The target is a nuclear transport factor 2 family protein from Flavobacteriales.

Target sequence: MKNLILIGCLLLIFTSCEKKPRYTQNSEQIEIVKAAINDYDYQEWEKLMSHYADTAHIYYNTRSNVLSPKELAEFHKKNDVYFSTRAFEDENREYEMVEDNNGKTWVNFWGLWKGNLAANNKQIIIPVHITYQFIDNKIVTEYGYWNSSELQSELQKINTEKSATDSVQEPQAVEDIQEVIDIKDEDLE

Starting minibinder sequence: MSDEDRYYYVAIYARDKDGNRFLFAETPRILGLDEAEFQAEQALRGLEKIDPDDEYEFEAYVELAD

All structures and binding outcomes described here are computed predictions, not measurements.

## Step 1: E26S

The mutation E26S is made in the binder's second strand, and predicted binding is about the same as at the start. The glutamate lies against target R63, whereas the serine hydrogen-bonds to it. The pose shifts, and binder E63 forms a salt bridge with the same arginine. One arrangement seems to substitute for the other, and E26 is kept.

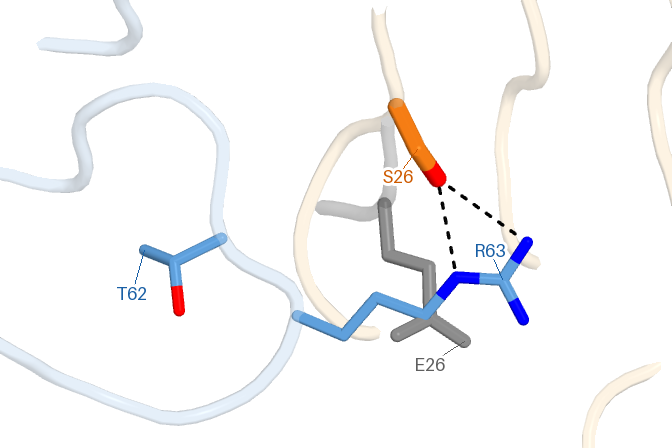
E26S beside target T62 and R63, with the old side chain gray, the new one orange and target residues blue. These views use one predicted model apiece and draw its polar contacts as dashes; the text counts only contacts that most of the models share.

## Step 2: G46F

Carrying G46F in its first helix, the binder is predicted to attach far less firmly. The glycine's backbone hydrogen-bonds to target W110. With phenylalanine, the binder cannot be placed reliably, so there are no new contacts to compare. The ring may be too bulky for so close an approach, and glycine stays.

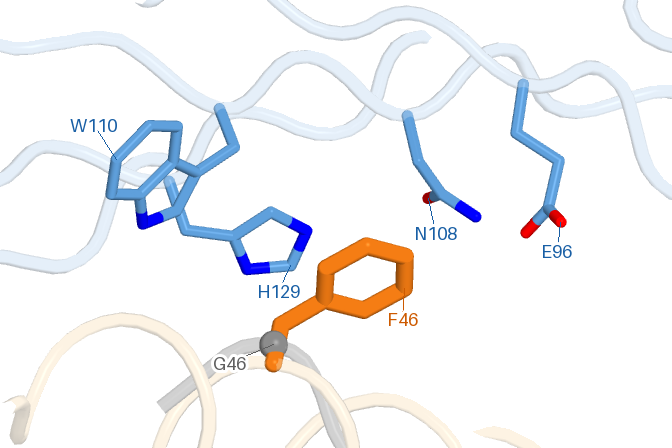
G46F with target E96, N108, W110 and H129.

## Step 3: G46M

Should G46M be adopted instead, the target is expected to be held more weakly. Methionine preserves the backbone hydrogen bond to target W110 and adds packing against target N108, W110 and H129. These contacts do not explain the decline, though fitting a side chain here may carry a cost. The starting design stands.

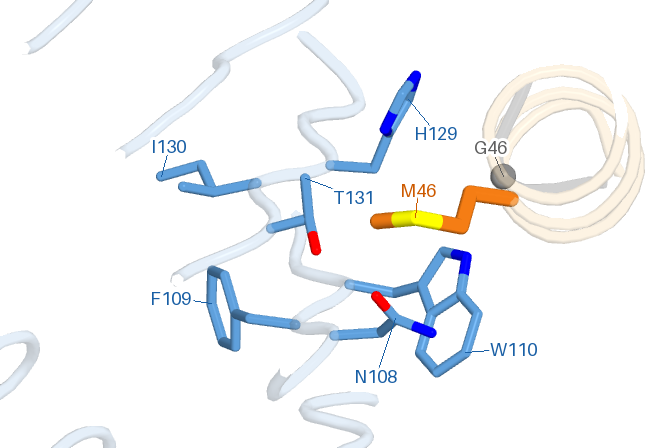
G46M among target N108, W110, H129 and T131.

## Step 4: Q42N

Following Q42N in the first helix, predicted binding is enhanced. Glutamine hydrogen-bonds to target Y23 and N108. Asparagine, one methylene shorter, bonds to target N108 and T131, while binder F24 loses its packing against target W146. The shorter amide may fit this polar patch better in the present design. Q42N is carried forward.

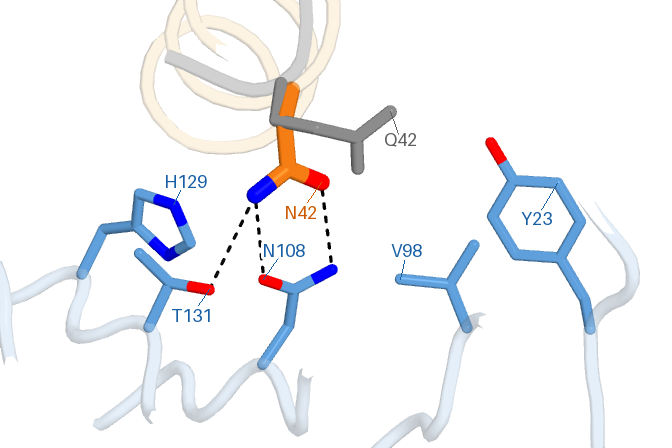
Q42N near target Y23, N108 and T131.

## Step 5: I50S

The mutation I50S is made in the loop after the first helix, and the predicted outcome is an improvement. Isoleucine rests against target P127, V128 and H129, which serine only grazes. Elsewhere, binder I12, F24 and K49 gain packing against target Y145, W146 and E94, respectively, although binder E26 loses a salt bridge to target R63. Removing a branched side chain may let the rest of the binder settle. The best design so far now carries Q42N and I50S.

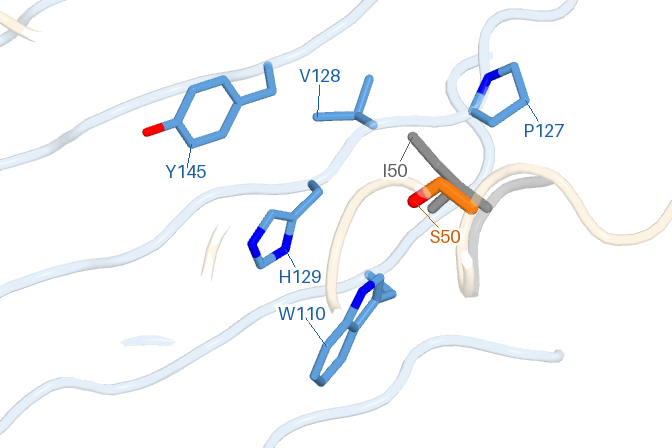
I50S beside target W110, P127, V128 and H129.

## Step 6: E35W and A65Y

With E35W and A65Y, the binder is expected to attach far less firmly. In the first helix, E35 sits near the like charge of target D100, but also hydrogen-bonds to target N102 and leans on target K104. Near the binder's C terminus, A65 just brushes target R63. The double mutant has no reliable placement, and neither mutation can be blamed alone. Both are dropped.

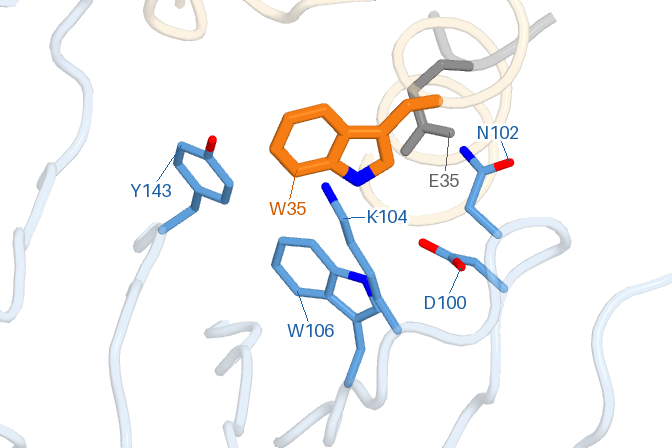
E35W with target D100, N102 and K104.

## Step 7: A43M and A65E

Should A43M and A65E be adopted together, the predicted hold on the target weakens. In the first helix, methionine contacts target Y145 as alanine does, while E65 turns a glancing contact with target R63 into a salt bridge. Binder F24, E26 and T27 also gain polar contacts. However, binder I12 and A25 lose their packing against target Y145 and N61, and binder E35 loses its hydrogen bond to target N102. The gains apparently fail to cover the losses, and neither mutation is kept.

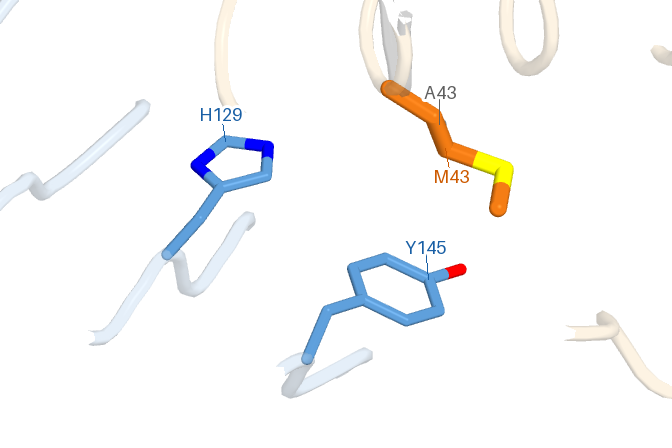
A43M beside target H129 and Y145.

## Step 8: K49R and P52Y

Following K49R and P52Y, modelled binding is enhanced. At the end of the first helix, lysine forms a salt bridge with target E94. Arginine, with its broader charged group, reaches both E94 and E96 on the target and still lies against target W110.

In the second helix, proline makes no lasting contact. Tyrosine settles against target P127, W146 and N147 and hydrogen-bonds to the backbone of P127 and N147. Binder F24, R45 and D51 also gain packing, while binder L47 loses some. This step cannot divide the credit between the mutations, and both join the best design so far.

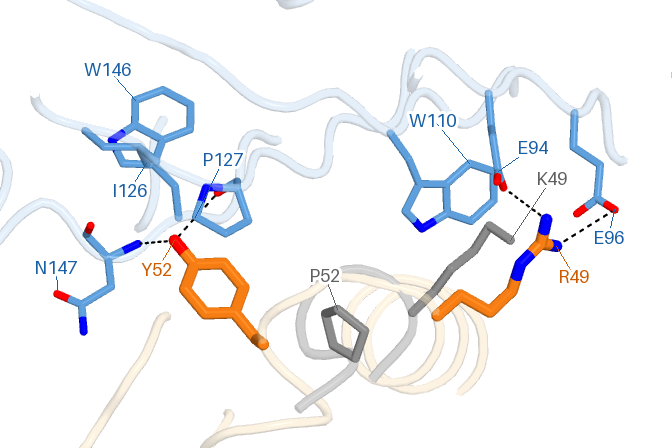
K49R and P52Y with target E94, E96, W110, P127, W146 and N147.

## Step 9: N42Y

The mutation N42Y is made, and the outcome is a decline in predicted binding. Tyrosine retains asparagine's hydrogen bonds to target N108 and T131 and adds packing that extends to target V98 and W106. Yet binder E35, F38 and Q39 lose contact with target K104, V98 and Y143, respectively. The ring seems to gain at the expense of its helical neighbors, so N42 stays.

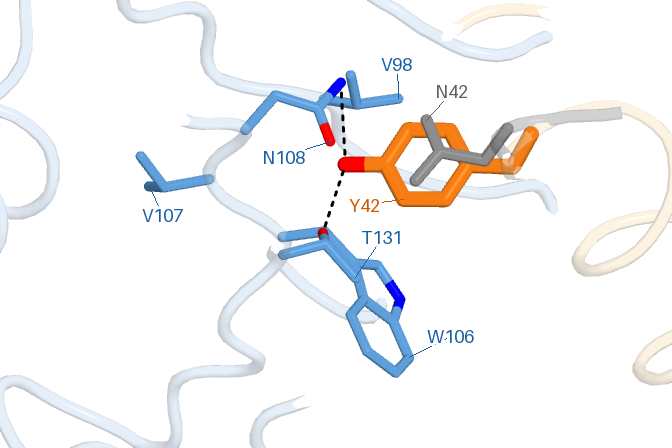
N42Y among target V98, W106, N108 and T131.

## Step 10: F38Y

Carrying F38Y in the first helix, the binder is predicted to attach far less firmly. Phenylalanine sits against target P21, V98, D100 and W106. Tyrosine keeps all but P21, and binder F24 parts from target Y145. These small changes do not explain so large a decline, though burying a hydroxyl without a partner could be costly. F38 is retained.

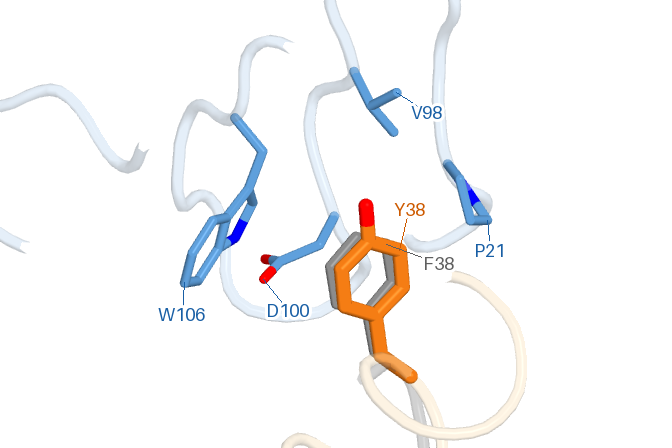
F38Y with target P21, V98, D100 and W106.

## Step 11: L47W

Should L47W be adopted in the first helix, the target is expected to be held far more weakly. Leucine scarcely reaches target H129 and Y145, whereas tryptophan presses against both, along with target P127 and V128. Although binder T27 gains a contact, F24 and A25 in the second strand lose packing, and binder E26 loses its backbone hydrogen bond with target T62. The large ring may pry that strand away, and leucine stays.

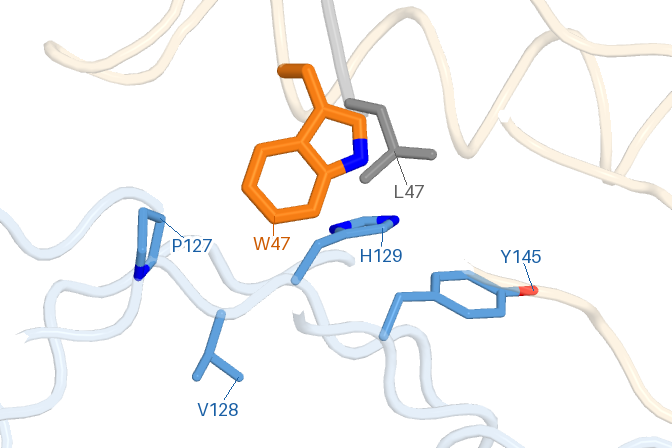
L47W beside target P127, V128, H129 and Y145.

## Step 12: G46T

Following G46T, predicted binding is greatly reduced. Threonine keeps the backbone hydrogen bond to target W110 and adds packing there and against target N108. Binder S50 and Y52 gain contact with target H129, but binder F24 leaves target Y145 and binder E35 loses its bond to target N102. Aromatic, flexible and small branched replacements all do worse than glycine, suggesting that the helix fits best with no side chain here. G46 is kept.

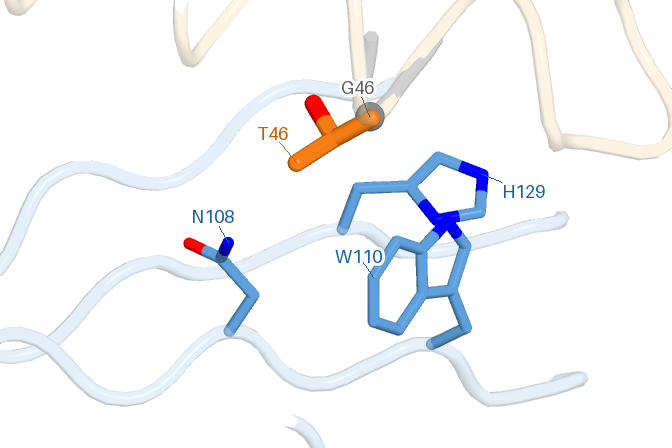
G46T with target N108, W110 and H129.

## Step 13: F24E

The mutation F24E is made in the second strand, and the computed outcome is a steep decline. Phenylalanine lies across target Y145, W146 and N147, while glutamate only skims target W146, N147 and K184. Binder I12 loses its packing, binder E26 and G46 lose their backbone hydrogen bonds, and E26 comes near the like charge of target D185. A carboxylate is probably a poor substitute for a ring on this aromatic surface, so F24 remains.

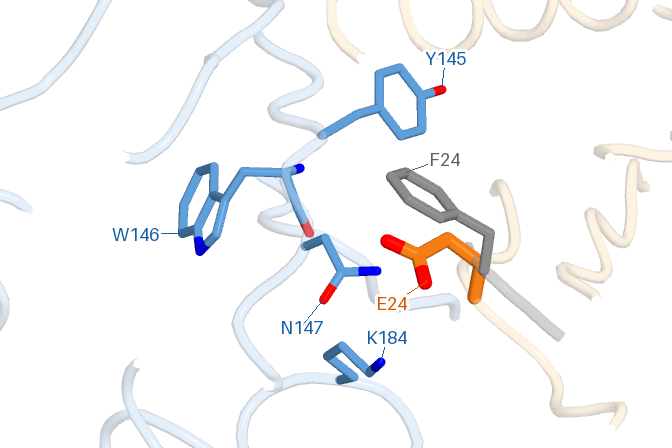
F24E near target Y145, W146, N147 and K184.

## Step 14: Y52F

With Y52F, the binder is predicted to attach less firmly. Lacking the hydroxyl, the side chain loses its hydrogen bonds to the backbone of target P127 and N147 and lies against target N92 and L112 instead. Binder D51 also leaves target P127, though other binder residues gain packing. Because only the hydroxyl is removed, the result suggests that it anchors the ring. Y52 is kept.

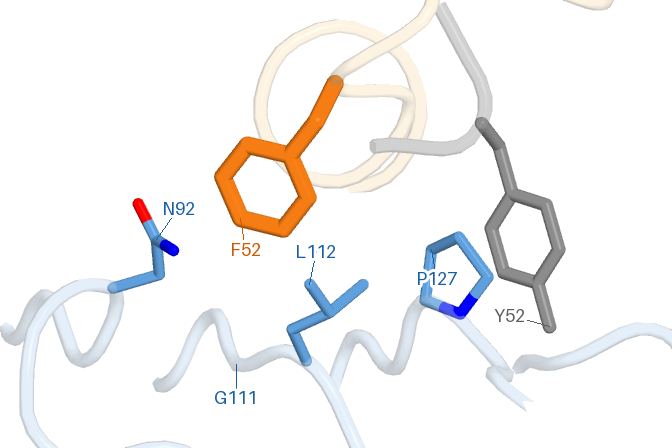
Y52F with target N92, L112 and P127, the old binder overlaid on the new pose.

## Step 15: A25M

Should A25M be adopted in the second strand, the modelled hold on the target becomes far weaker. Alanine fits against target N61 and Y145, and methionine keeps only Y145. The pose shifts, giving binder E26 a salt bridge to target R63 but taking binder I12 off target Y145 and binder F24 off target Y145 and W146. The site appears too tight for a long side chain, and alanine stays.

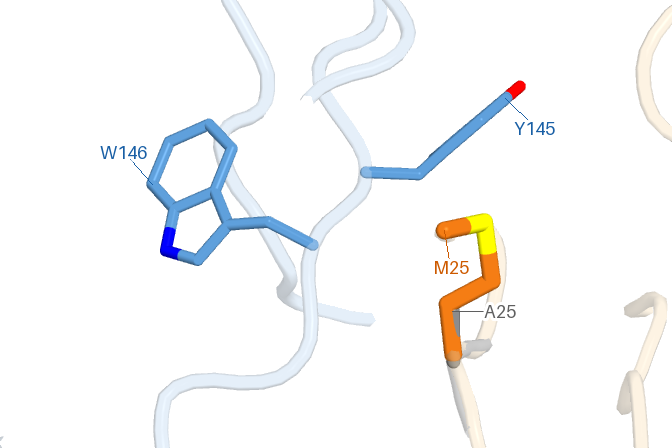
A25M with target Y145 and W146, the old binder overlaid on the new pose.

## Step 16: F38V

Following F38V, predicted binding is reduced. Valine touches target D100 but no longer reaches target P21, V98 or W106. Binder F24 and A25 lose some packing, and binder N42 loses its hydrogen bond to target N108. Together with F38Y, this suggests a site that prefers a side chain both large and nonpolar. F38 is again retained.

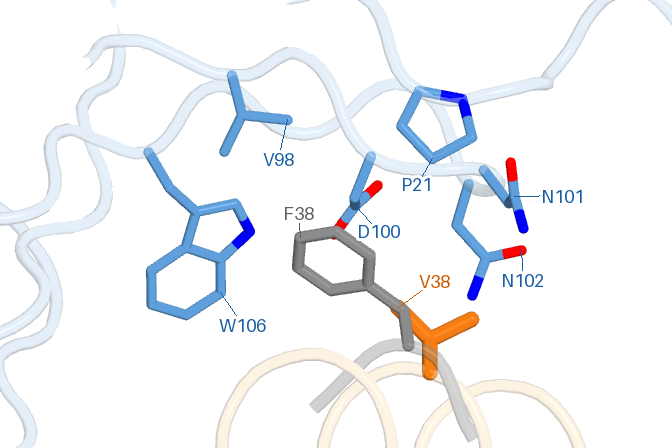
F38V among target P21, V98, D100 and W106.

## Step 17: N42Q

The mutation N42Q restores the starting residue, and predicted binding is essentially unchanged. Glutamine hydrogen-bonds to target Y23 in place of target N108 and T131. The advantage of asparagine in step 4 may therefore depend on the surrounding residues, some of which have since changed. N42 stays.

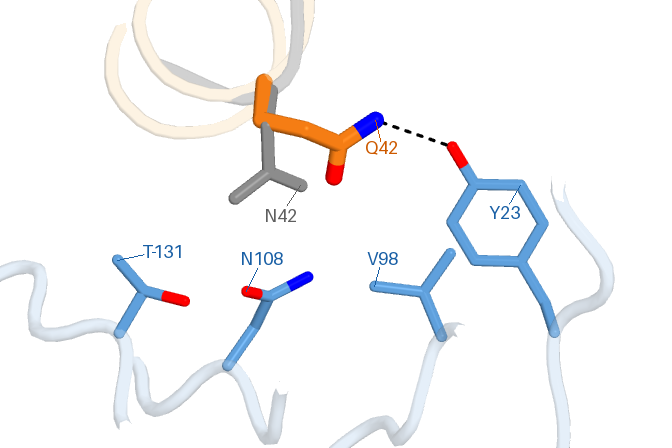
N42Q near target Y23, N108 and T131.

## Step 18: F24W and Q39F

Carrying F24W and Q39F, the binder is expected to attach far less firmly. Tryptophan gives up the packing of F24 against target Y145, W146 and N147, leaving only a faint touch on N147. In the first helix, F39 meets target W106 and Y143 just as glutamine does. Binder I12 and A25 lose packing, and binder E26 loses its backbone bond with target T62. The losses cluster around the binder's strands, but neither mutation is tested alone. Both are dropped.

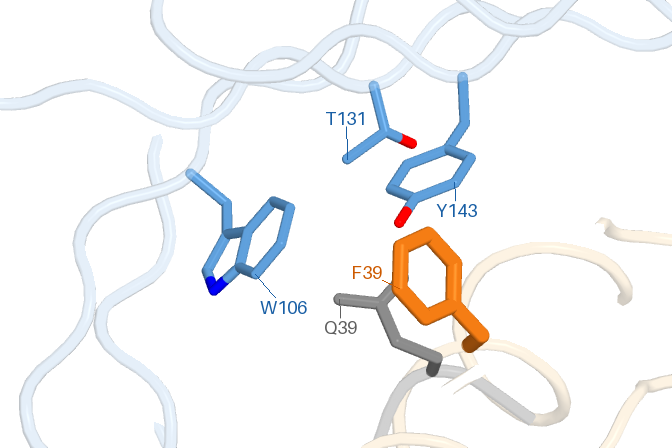
Q39F with target W106, T131 and Y143.

## The resulting design

The best design overall carries Q42N, K49R, I50S and P52Y. It is predicted to bind far better than the starting design, and its interface is modelled with confidence.

Final sequence: MSDEDRYYYVAIYARDKDGNRFLFAETPRILGLDEAEFQAENALRGLERSDYDDEYEFEAYVELAD

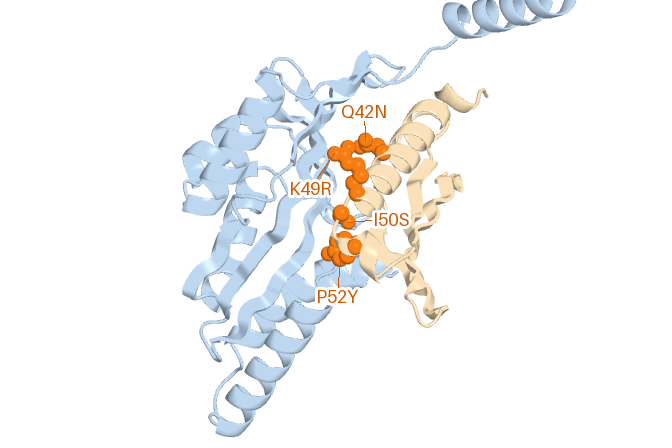
The final complex, with the target pale blue, the binder pale orange and side chains that differ from the start as orange spheres.

## What the target wants

Along the binder's first helix, the predictions favor phenylalanine at 38 against target P21, V98 and W106, an amide at 42 for hydrogen bonding, and glycine at 46 beside target W110. Positive side chains at 45 and 49, both arginine in the final design, pair with target E94 and E96. Beyond that helix, the predictions prefer small, polar serine to isoleucine at 50, and favor tyrosine at 52, whose hydroxyl can reach the backbone of target P127 and N147.

In the binder's second strand, they favor phenylalanine at 24 across target Y145, W146 and N147, and alanine at 25. Position 26 bonds to target T62 through its backbone, and in the starting design it accepts serine as readily as glutamate.

The predictions argue against added bulk at binder positions 25, 46 and 47, tyrosine at 38 or 42, a small side chain at 38, and a negative charge at 24. Larger side chains often gain local contacts while others are lost, so a new contact is best judged by whether the binder's helix and strand both stay seated on the target.